# Side-chain replacements in a nanobody designed against EthD

The target is the ethyl tert-butyl ether degradation protein EthD from Pseudomonadota, or possibly one domain of it.

Target sequence: MFIRCAFFQGNVKPGMEDAFNRYIRDNLVPLWTRFPGAQEVRVLRQVESDVADPHFGMVLSVRYPSREAIEIALASEVRMKSKEVSKDMIAMFDGTVFHTVFSADEYALPTD

Starting nanobody (VHH): EVQLVESGGGLVQAGGSLRLSCVASGIDISSLAMAWYRQPPGNERDWVATIYRSYANYADSVKGRFTVSRDNAKNTLYLQMNSLEPEDTATYYCWDDKNDIWGQGTLVTVSS

Predicted complex (target, then binder):
Amino acid sequence: MFIRCAFFQGNVKPGMEDAFNRYIRDNLVPLWTRFPGAQEVRVLRQVESDVADPHFGMVLSVRYPSREAIEIALASEVRMKSKEVSKDMIAMFDGTVFHTVFSADEYALPTD
Amino acid sequence: EVQLVESGGGLVQAGGSLRLSCVASGIDISSLAMAWYRQPPGNERDWVATIYRSYANYADSVKGRFTVSRDNAKNTLYLQMNSLEPEDTATYYCWDDKNDIWGQGTLVTVSS
């Protein structure tokens, strides 16, 4: 399986944390969860790190069954809408956004 | 410096065809998501089509009539527009997803 992450390296602008979180919940999550082929969408917040840098104000994580599914999602109309809508979110953020695709192996936990 | 230059617009009668070109410089479009948008007179920009690697997707209003393609050797994005309707009248823009760069636009006018 594959996971595409958007890493928001930096910080939400001072005093905008609540607006940033509300905007994502109300305007972007409804779009991200409709990406074709997406199997799971996670919006991650950094709560601690053992290094000072980098700091991630947010990580968007989307799981897909294949790399082909990612390519279809990135060309989708809903994804294009999400890019337009995300401009207001990015305006509340001081930092950079980059994307990484991971291949992932999943392992069952022992029973008992 | 990254630049996108659209061409191929003009006046055409309903039912006609046009092929738009977008020549890129300063970037290699072969590995990028590229899109066409259009802005009808007095309206906001609307998404038309996206191409990423081997996948293309279209707005419902243009499916079956428009085809997006690219020539990587010429670093050029194309939009083939067939069965044009007066509602297709707009300024057409190409767009580079990664850098969020727009071309200057090319006007298409479809007369009835």

Residues are numbered sequentially along each chain, not by an antibody scheme. All structures and binding effects described here are computed, not measured.

The starting design sits against a mostly helical stretch of the target. From CDR2, T50 rests against target A75 and M80, Y52 lies on E71 and L74, and R53 forms a salt bridge with E71 while staying near the positive R67. Y55 covers target E68, E71 and I72 and hydrogen-bonds to E68. From CDR3, W95 leans on target K83, and D97 forms salt bridges with R79 and K83. In the framework, W47 meets target E77 and M80, and E44 sits near the similarly charged E84.

Each replacement is made in the nanobody, on the best design so far, and compared with that design.

## 1. T50N

With T50N in CDR2, the nanobody is predicted to bind more weakly. Threonine fits against target A75 and M80, whereas the asparagine variant cannot be placed reliably on the target. A polar amide is probably a poor substitute for threonine's methyl-bearing branch beside these nonpolar residues. T50 stays.

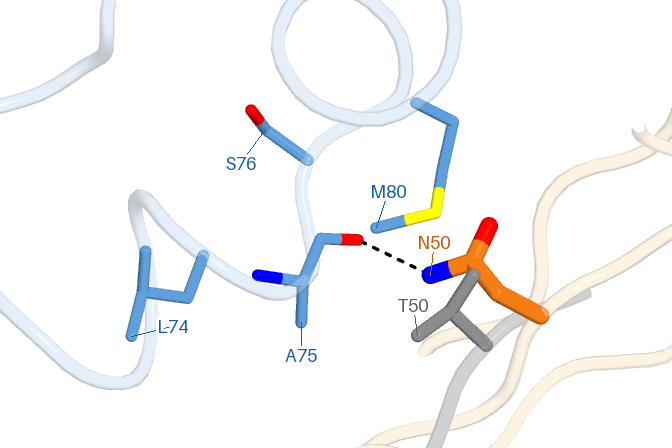
T50N near target L74, A75, S76 and M80, with the old side chain in gray, the new one in orange and target residues in blue. Only one of the repeated predictions is pictured each time, with dashes for its possible hydrogen bonds; the text goes by what most predictions agree on, which may be fewer bonds.

## 2. A33I

A33I in CDR1 gives a far better predicted binder. Alanine makes no consistent contact, but isoleucine reaches target L74, plausibly filling a gap with hydrophobic surface. Elsewhere, binder D97 gains a backbone hydrogen bond with target K83, and binder E44 is no longer close to target E84. This becomes the best design so far.

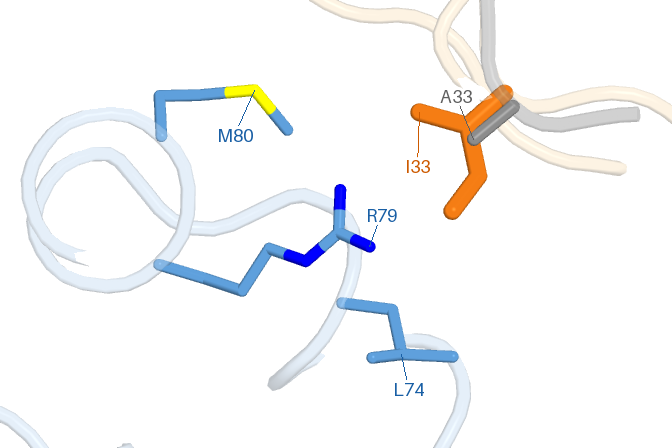
A33I with target L74, R79 and M80.

## 3. N57D

Predicted binding is improved by N57D in CDR2. Asparagine only grazes target A75, S76 and E77. Aspartate settles against the loop residue S76 and hydrogen-bonds to the backbone of E77, as a carboxylate can with an exposed backbone NH. Binder D97 also lies more snugly against target K83, although binder D60 now sits near the negative E77. D57 is carried forward with I33.

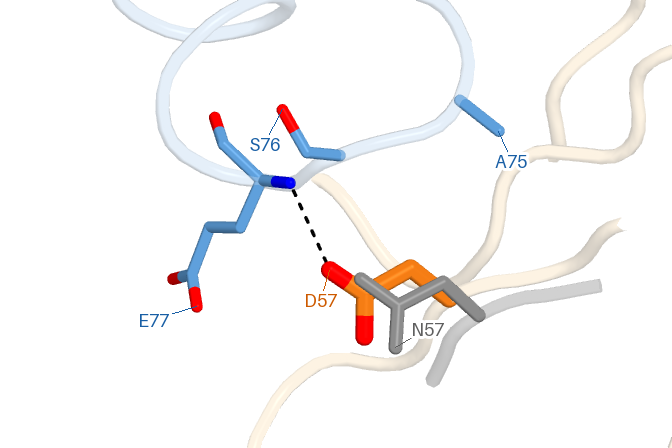
N57D with target A75, S76 and E77.

## 4. D57L

The D57L design is predicted to bind much more weakly. Leucine touches target A75 but gives up both the S76 contact and the hydrogen bond to the E77 backbone. A hydrocarbon side chain cannot satisfy backbone polar groups, which likely explains the cost. D57 is kept.

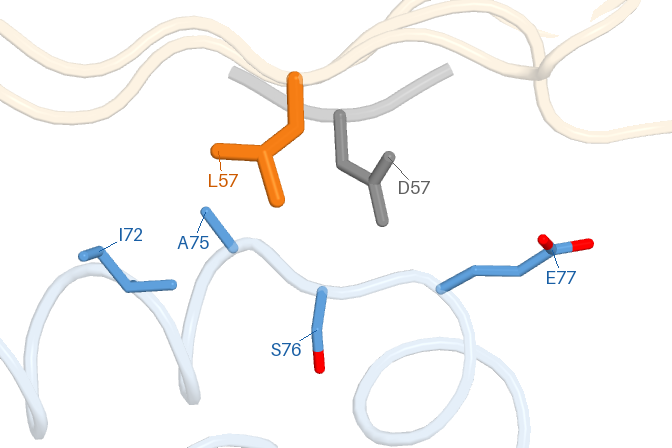
D57L with target I72, A75, S76 and E77.

## 5. Y52K

Y52K in CDR2 reduces predicted binding. In the best design so far, the tyrosine spans target E71, L74 and A75. Lysine keeps E71 and L74 and adds a salt bridge to E71, but loses A75; binder W95 also picks up target M80. An exposed ion pair apparently does not make up for replacing the ring with a flexible, charged chain. Y52 remains.

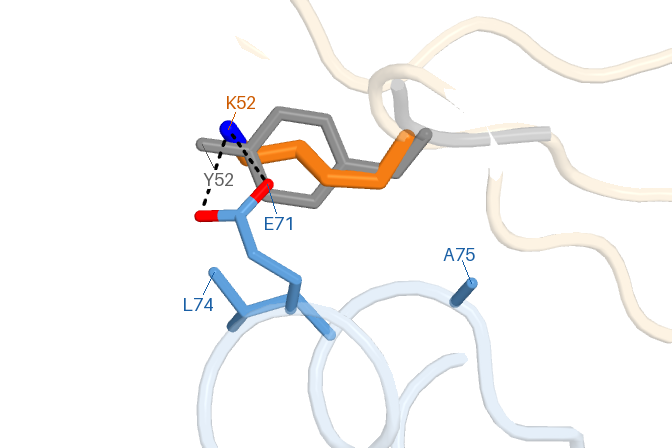
Y52K with target E71, L74 and A75.

## 6. Y52I

Predicted binding is essentially unchanged by Y52I. Isoleucine still touches target E71 and L74, though not A75. Its neighbours adjust: binder Y55 and D57 both reach A75, while Y55 lets go of E68 and D57 of S76. These exchanges may roughly cancel, and the tyrosine is retained.

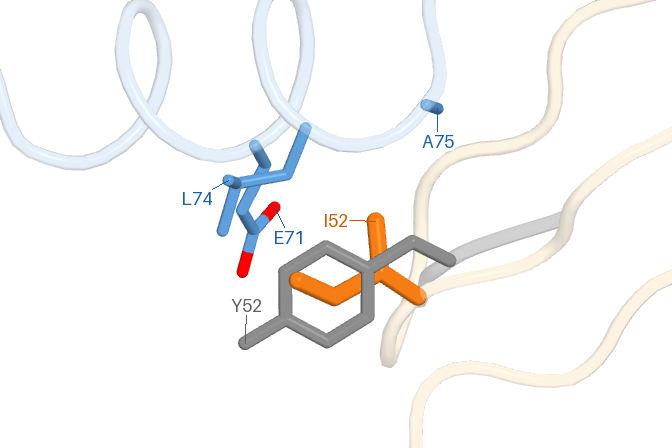
Y52I with target E71, L74 and A75.

## 7. I33V

I33V leaves predicted binding about where it was. Isoleucine sits against target L74, while the shorter valine only brushes L74, R79 and M80. The contacts do not explain why the looser fit costs so little, but either branched aliphatic residue seems acceptable. I33 stays.

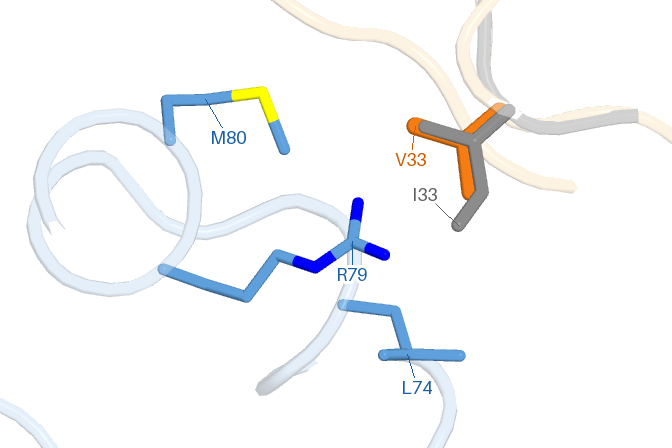
I33V with target L74, R79 and M80.

## 8. Y52W

Y52W makes a much poorer predicted binder. Tryptophan leaves target L74 and A75 and lies across E68, E71 and I72 instead. Binder R53 loses its hold on E71, salt bridge included, Y55 loses its hydrogen bond to E68, and E44 is again near target E84. Binder I33 and Y55 do gain A75, but the larger ring appears to displace its neighbours more than it helps. The design is dropped.

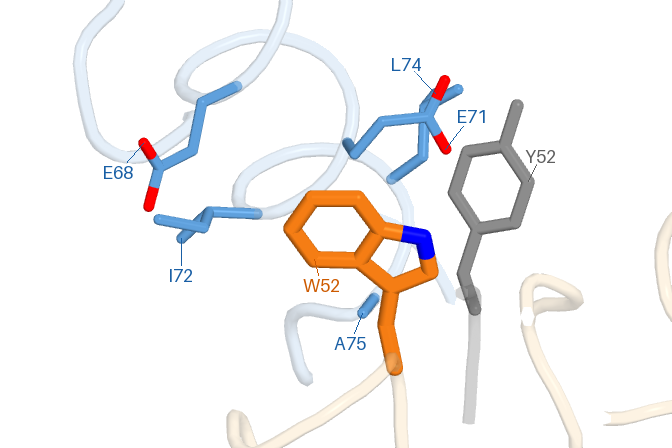
Y52W with target E68, E71, I72, L74 and A75.

## 9. T50E

With T50E, predicted binding falls sharply. Threonine's contacts with target A75 and M80 give way to a complex too uncertain to interpret. Burying a longer, charged side chain against these nonpolar residues would be costly, which fits the earlier asparagine result. T50 is kept.

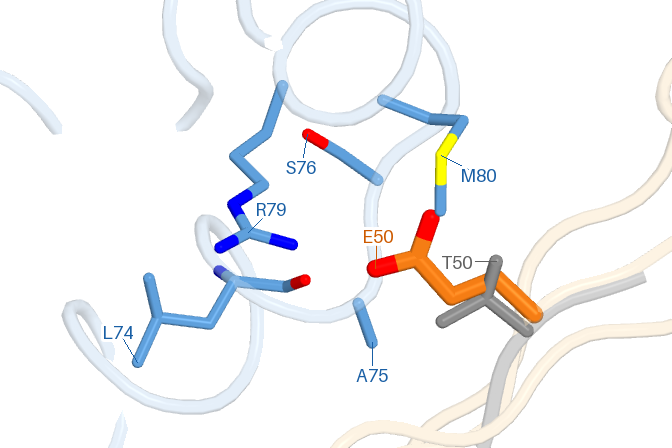
T50E with target L74, A75, S76, R79 and M80.

## 10. D57T

D57T is predicted to bind more weakly. Threonine touches target A75 and hydrogen-bonds to its backbone, replacing aspartate's contact with S76 and bond to the E77 backbone. Keeping a polar interaction may be why it suffers less than leucine, but which backbone group is engaged seems to matter. Aspartate stays.

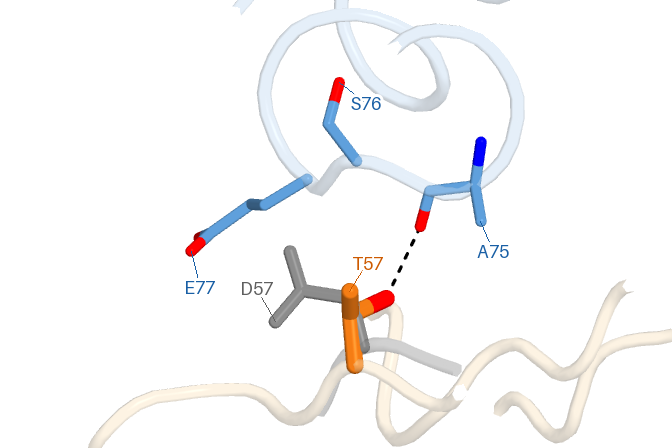
D57T with target A75, S76 and E77.

## 11. R53P

Predicted binding is greatly reduced by R53P in CDR2. Arginine lies against target E71 and forms a salt bridge with it; with proline, no dependable binding arrangement emerges. Proline removes the long, charged side chain and also constrains the loop backbone, and this design cannot separate those effects. R53 remains.

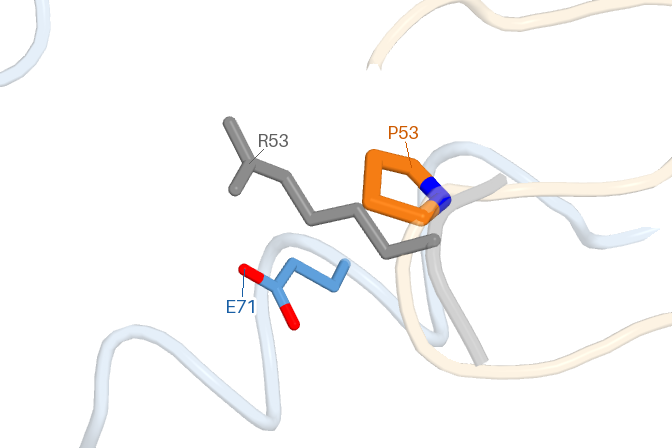
R53P, laid onto the earlier design's pose, with target E71.

## 12. Y55S

The Y55S design, changed in CDR2, is predicted to bind more tightly. Serine keeps tyrosine's contacts with target E71 and I72 but no longer touches or hydrogen-bonds to E68. Meanwhile, binder Y37 in the framework and W95 in CDR3 both come against target M80. Removing the bulky ring may let the nanobody settle more closely around that methionine. With I33, D57 and S55, this is now the best design so far.

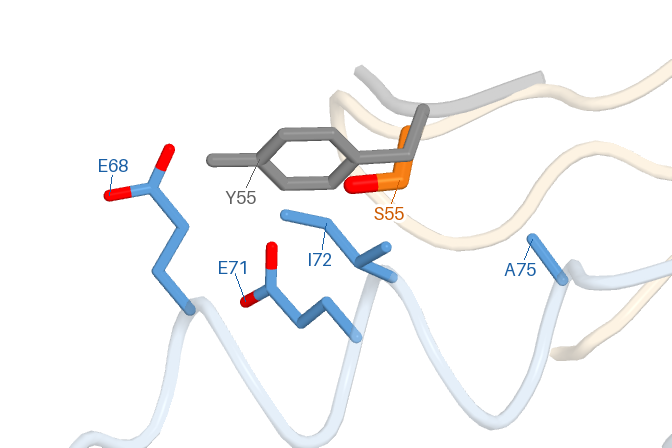
Y55S with target E68, E71, I72 and A75.

## 13. R53K

R53K makes no real difference to predicted binding. Lysine, like arginine, lies against target E71 and near the positive R67, but it lacks the salt bridge. That bridge therefore looks dispensable, suggesting that proline's penalty comes from loop shape or the loss of a long, positive side chain. R53 is retained.

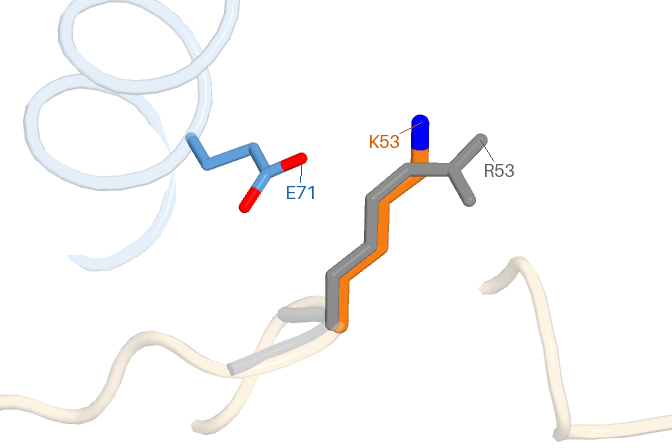
R53K with target E71.

## 14. Y52I

Made with S55 in place, Y52I gives a poorer predicted binder. Tyrosine here touches target E71 and L74, while isoleucine holds only E71. The same replacement was neutral alongside Y55, when it still reached L74. Perhaps one nearby ring can be spared but not both, so a tolerated replacement needs rechecking when its neighbours change. Y52 stays.

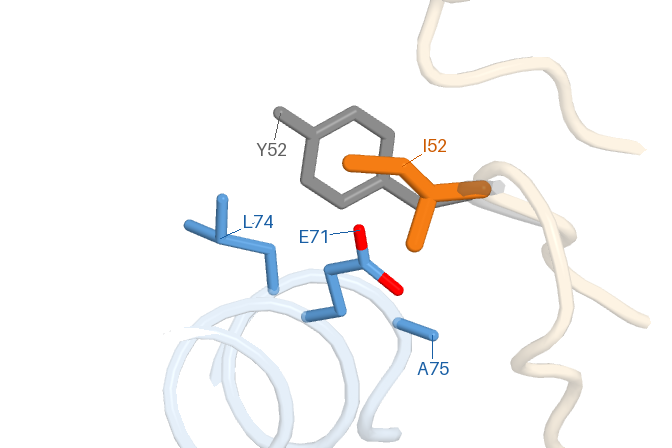
Y52I with target E71, L74 and A75.

## 15. T50F

T50F is predicted to bind far more weakly. Threonine nestles against target A75 and M80, but the phenylalanine variant has no trustworthy placement. Hydrophobicity alone is evidently not enough. Together with asparagine and glutamate, this suggests a tight space suited to threonine's small, branched shape. The replacement is discarded.

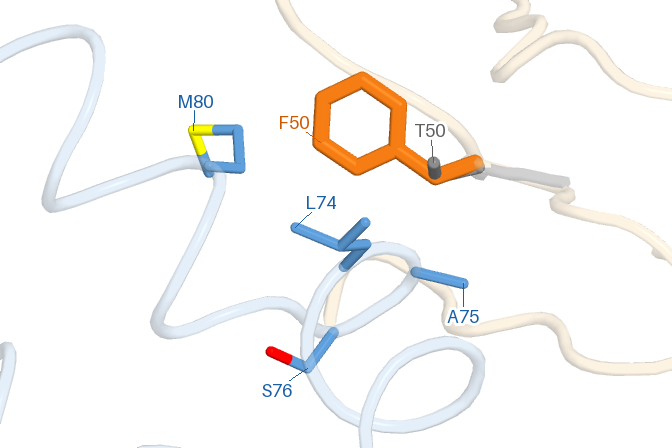
T50F with target L74, A75, S76 and M80.

## 16. N99R

Predicted binding is unchanged, or nearly so, with N99R in CDR3. Neither asparagine nor arginine makes lasting contact with the target, so the added charge presumably has nothing to act on. N99 is kept.

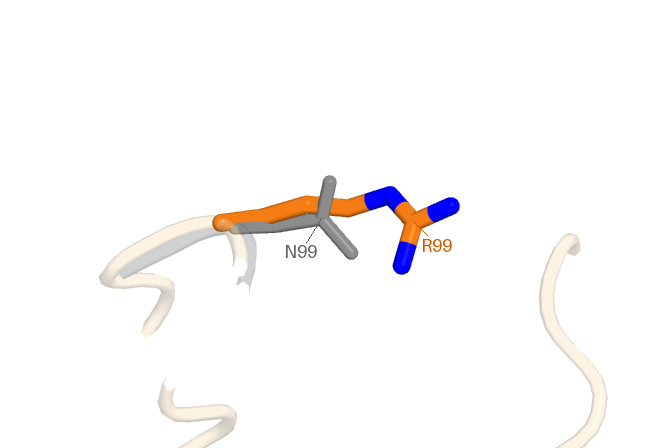
N99R, with no target residue close enough to be drawn.

## 17. I33Y

I33Y yields a much poorer predicted binder. Isoleucine rests on target L74, whereas the tyrosine variant cannot be positioned with confidence. The gap that alanine underfills, and that valine or isoleucine suits, is probably too small for an aromatic ring. I33 stays.

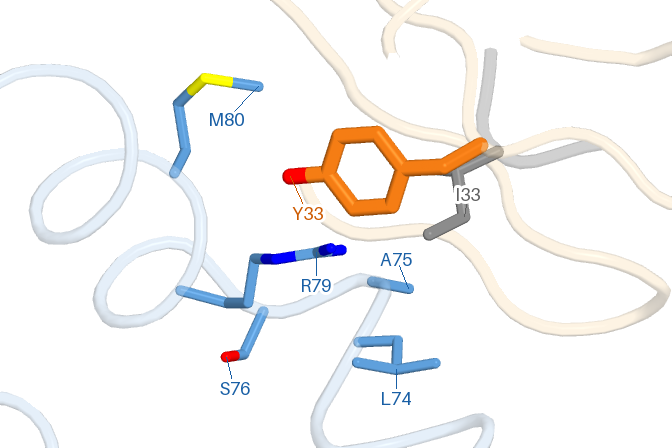
I33Y with target L74, A75, S76, R79 and M80.

## The best design and what the target wants

The overall best is design 12, carrying A33I + N57D + Y55S. It is a far better predicted binder than the starting nanobody, and its interface is modelled with confidence.

Final sequence: EVQLVESGGGLVQAGGSLRLSCVASGIDISSLIMAWYRQPPGNERDWVATIYRSSADYADSVKGRFTVSRDNAKNTLYLQMNSLEPEDTATYYCWDDKNDIWGQGTLVTVSS

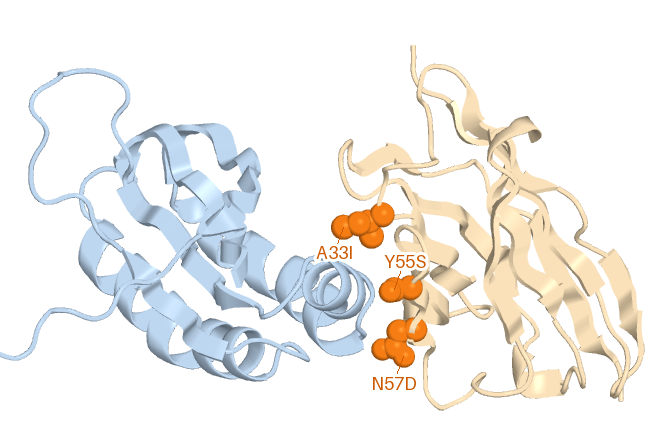
The final complex, with the target in pale blue, the binder in pale orange and the side chains that differ from the start as orange spheres.

The predictions favor closely fitted side chains over the target's nonpolar L74, A75 and M80. Binder position 33 does best with isoleucine or valine, and position 50 with threonine. Position 52 favors tyrosine across target E71 and L74, especially when position 55 is a small serine.

Around that patch, they favor aspartate at binder position 57, bonded to the backbone of target E77, and arginine or lysine at 53, beside target E71. Binder Y37, W47 and W95 surround target M80, and D97 pairs with R79 and K83. These last positions were never varied, so their importance is inferred from contacts alone.

The predictions argue against extra bulk (tyrosine at 33, phenylalanine at 50, tryptophan at 52), asparagine or glutamate at 50, lysine at 52, proline at 53, and leucine or threonine at 57. On this surface, fit appears to count for more than adding a salt bridge or keeping every hydrogen bond.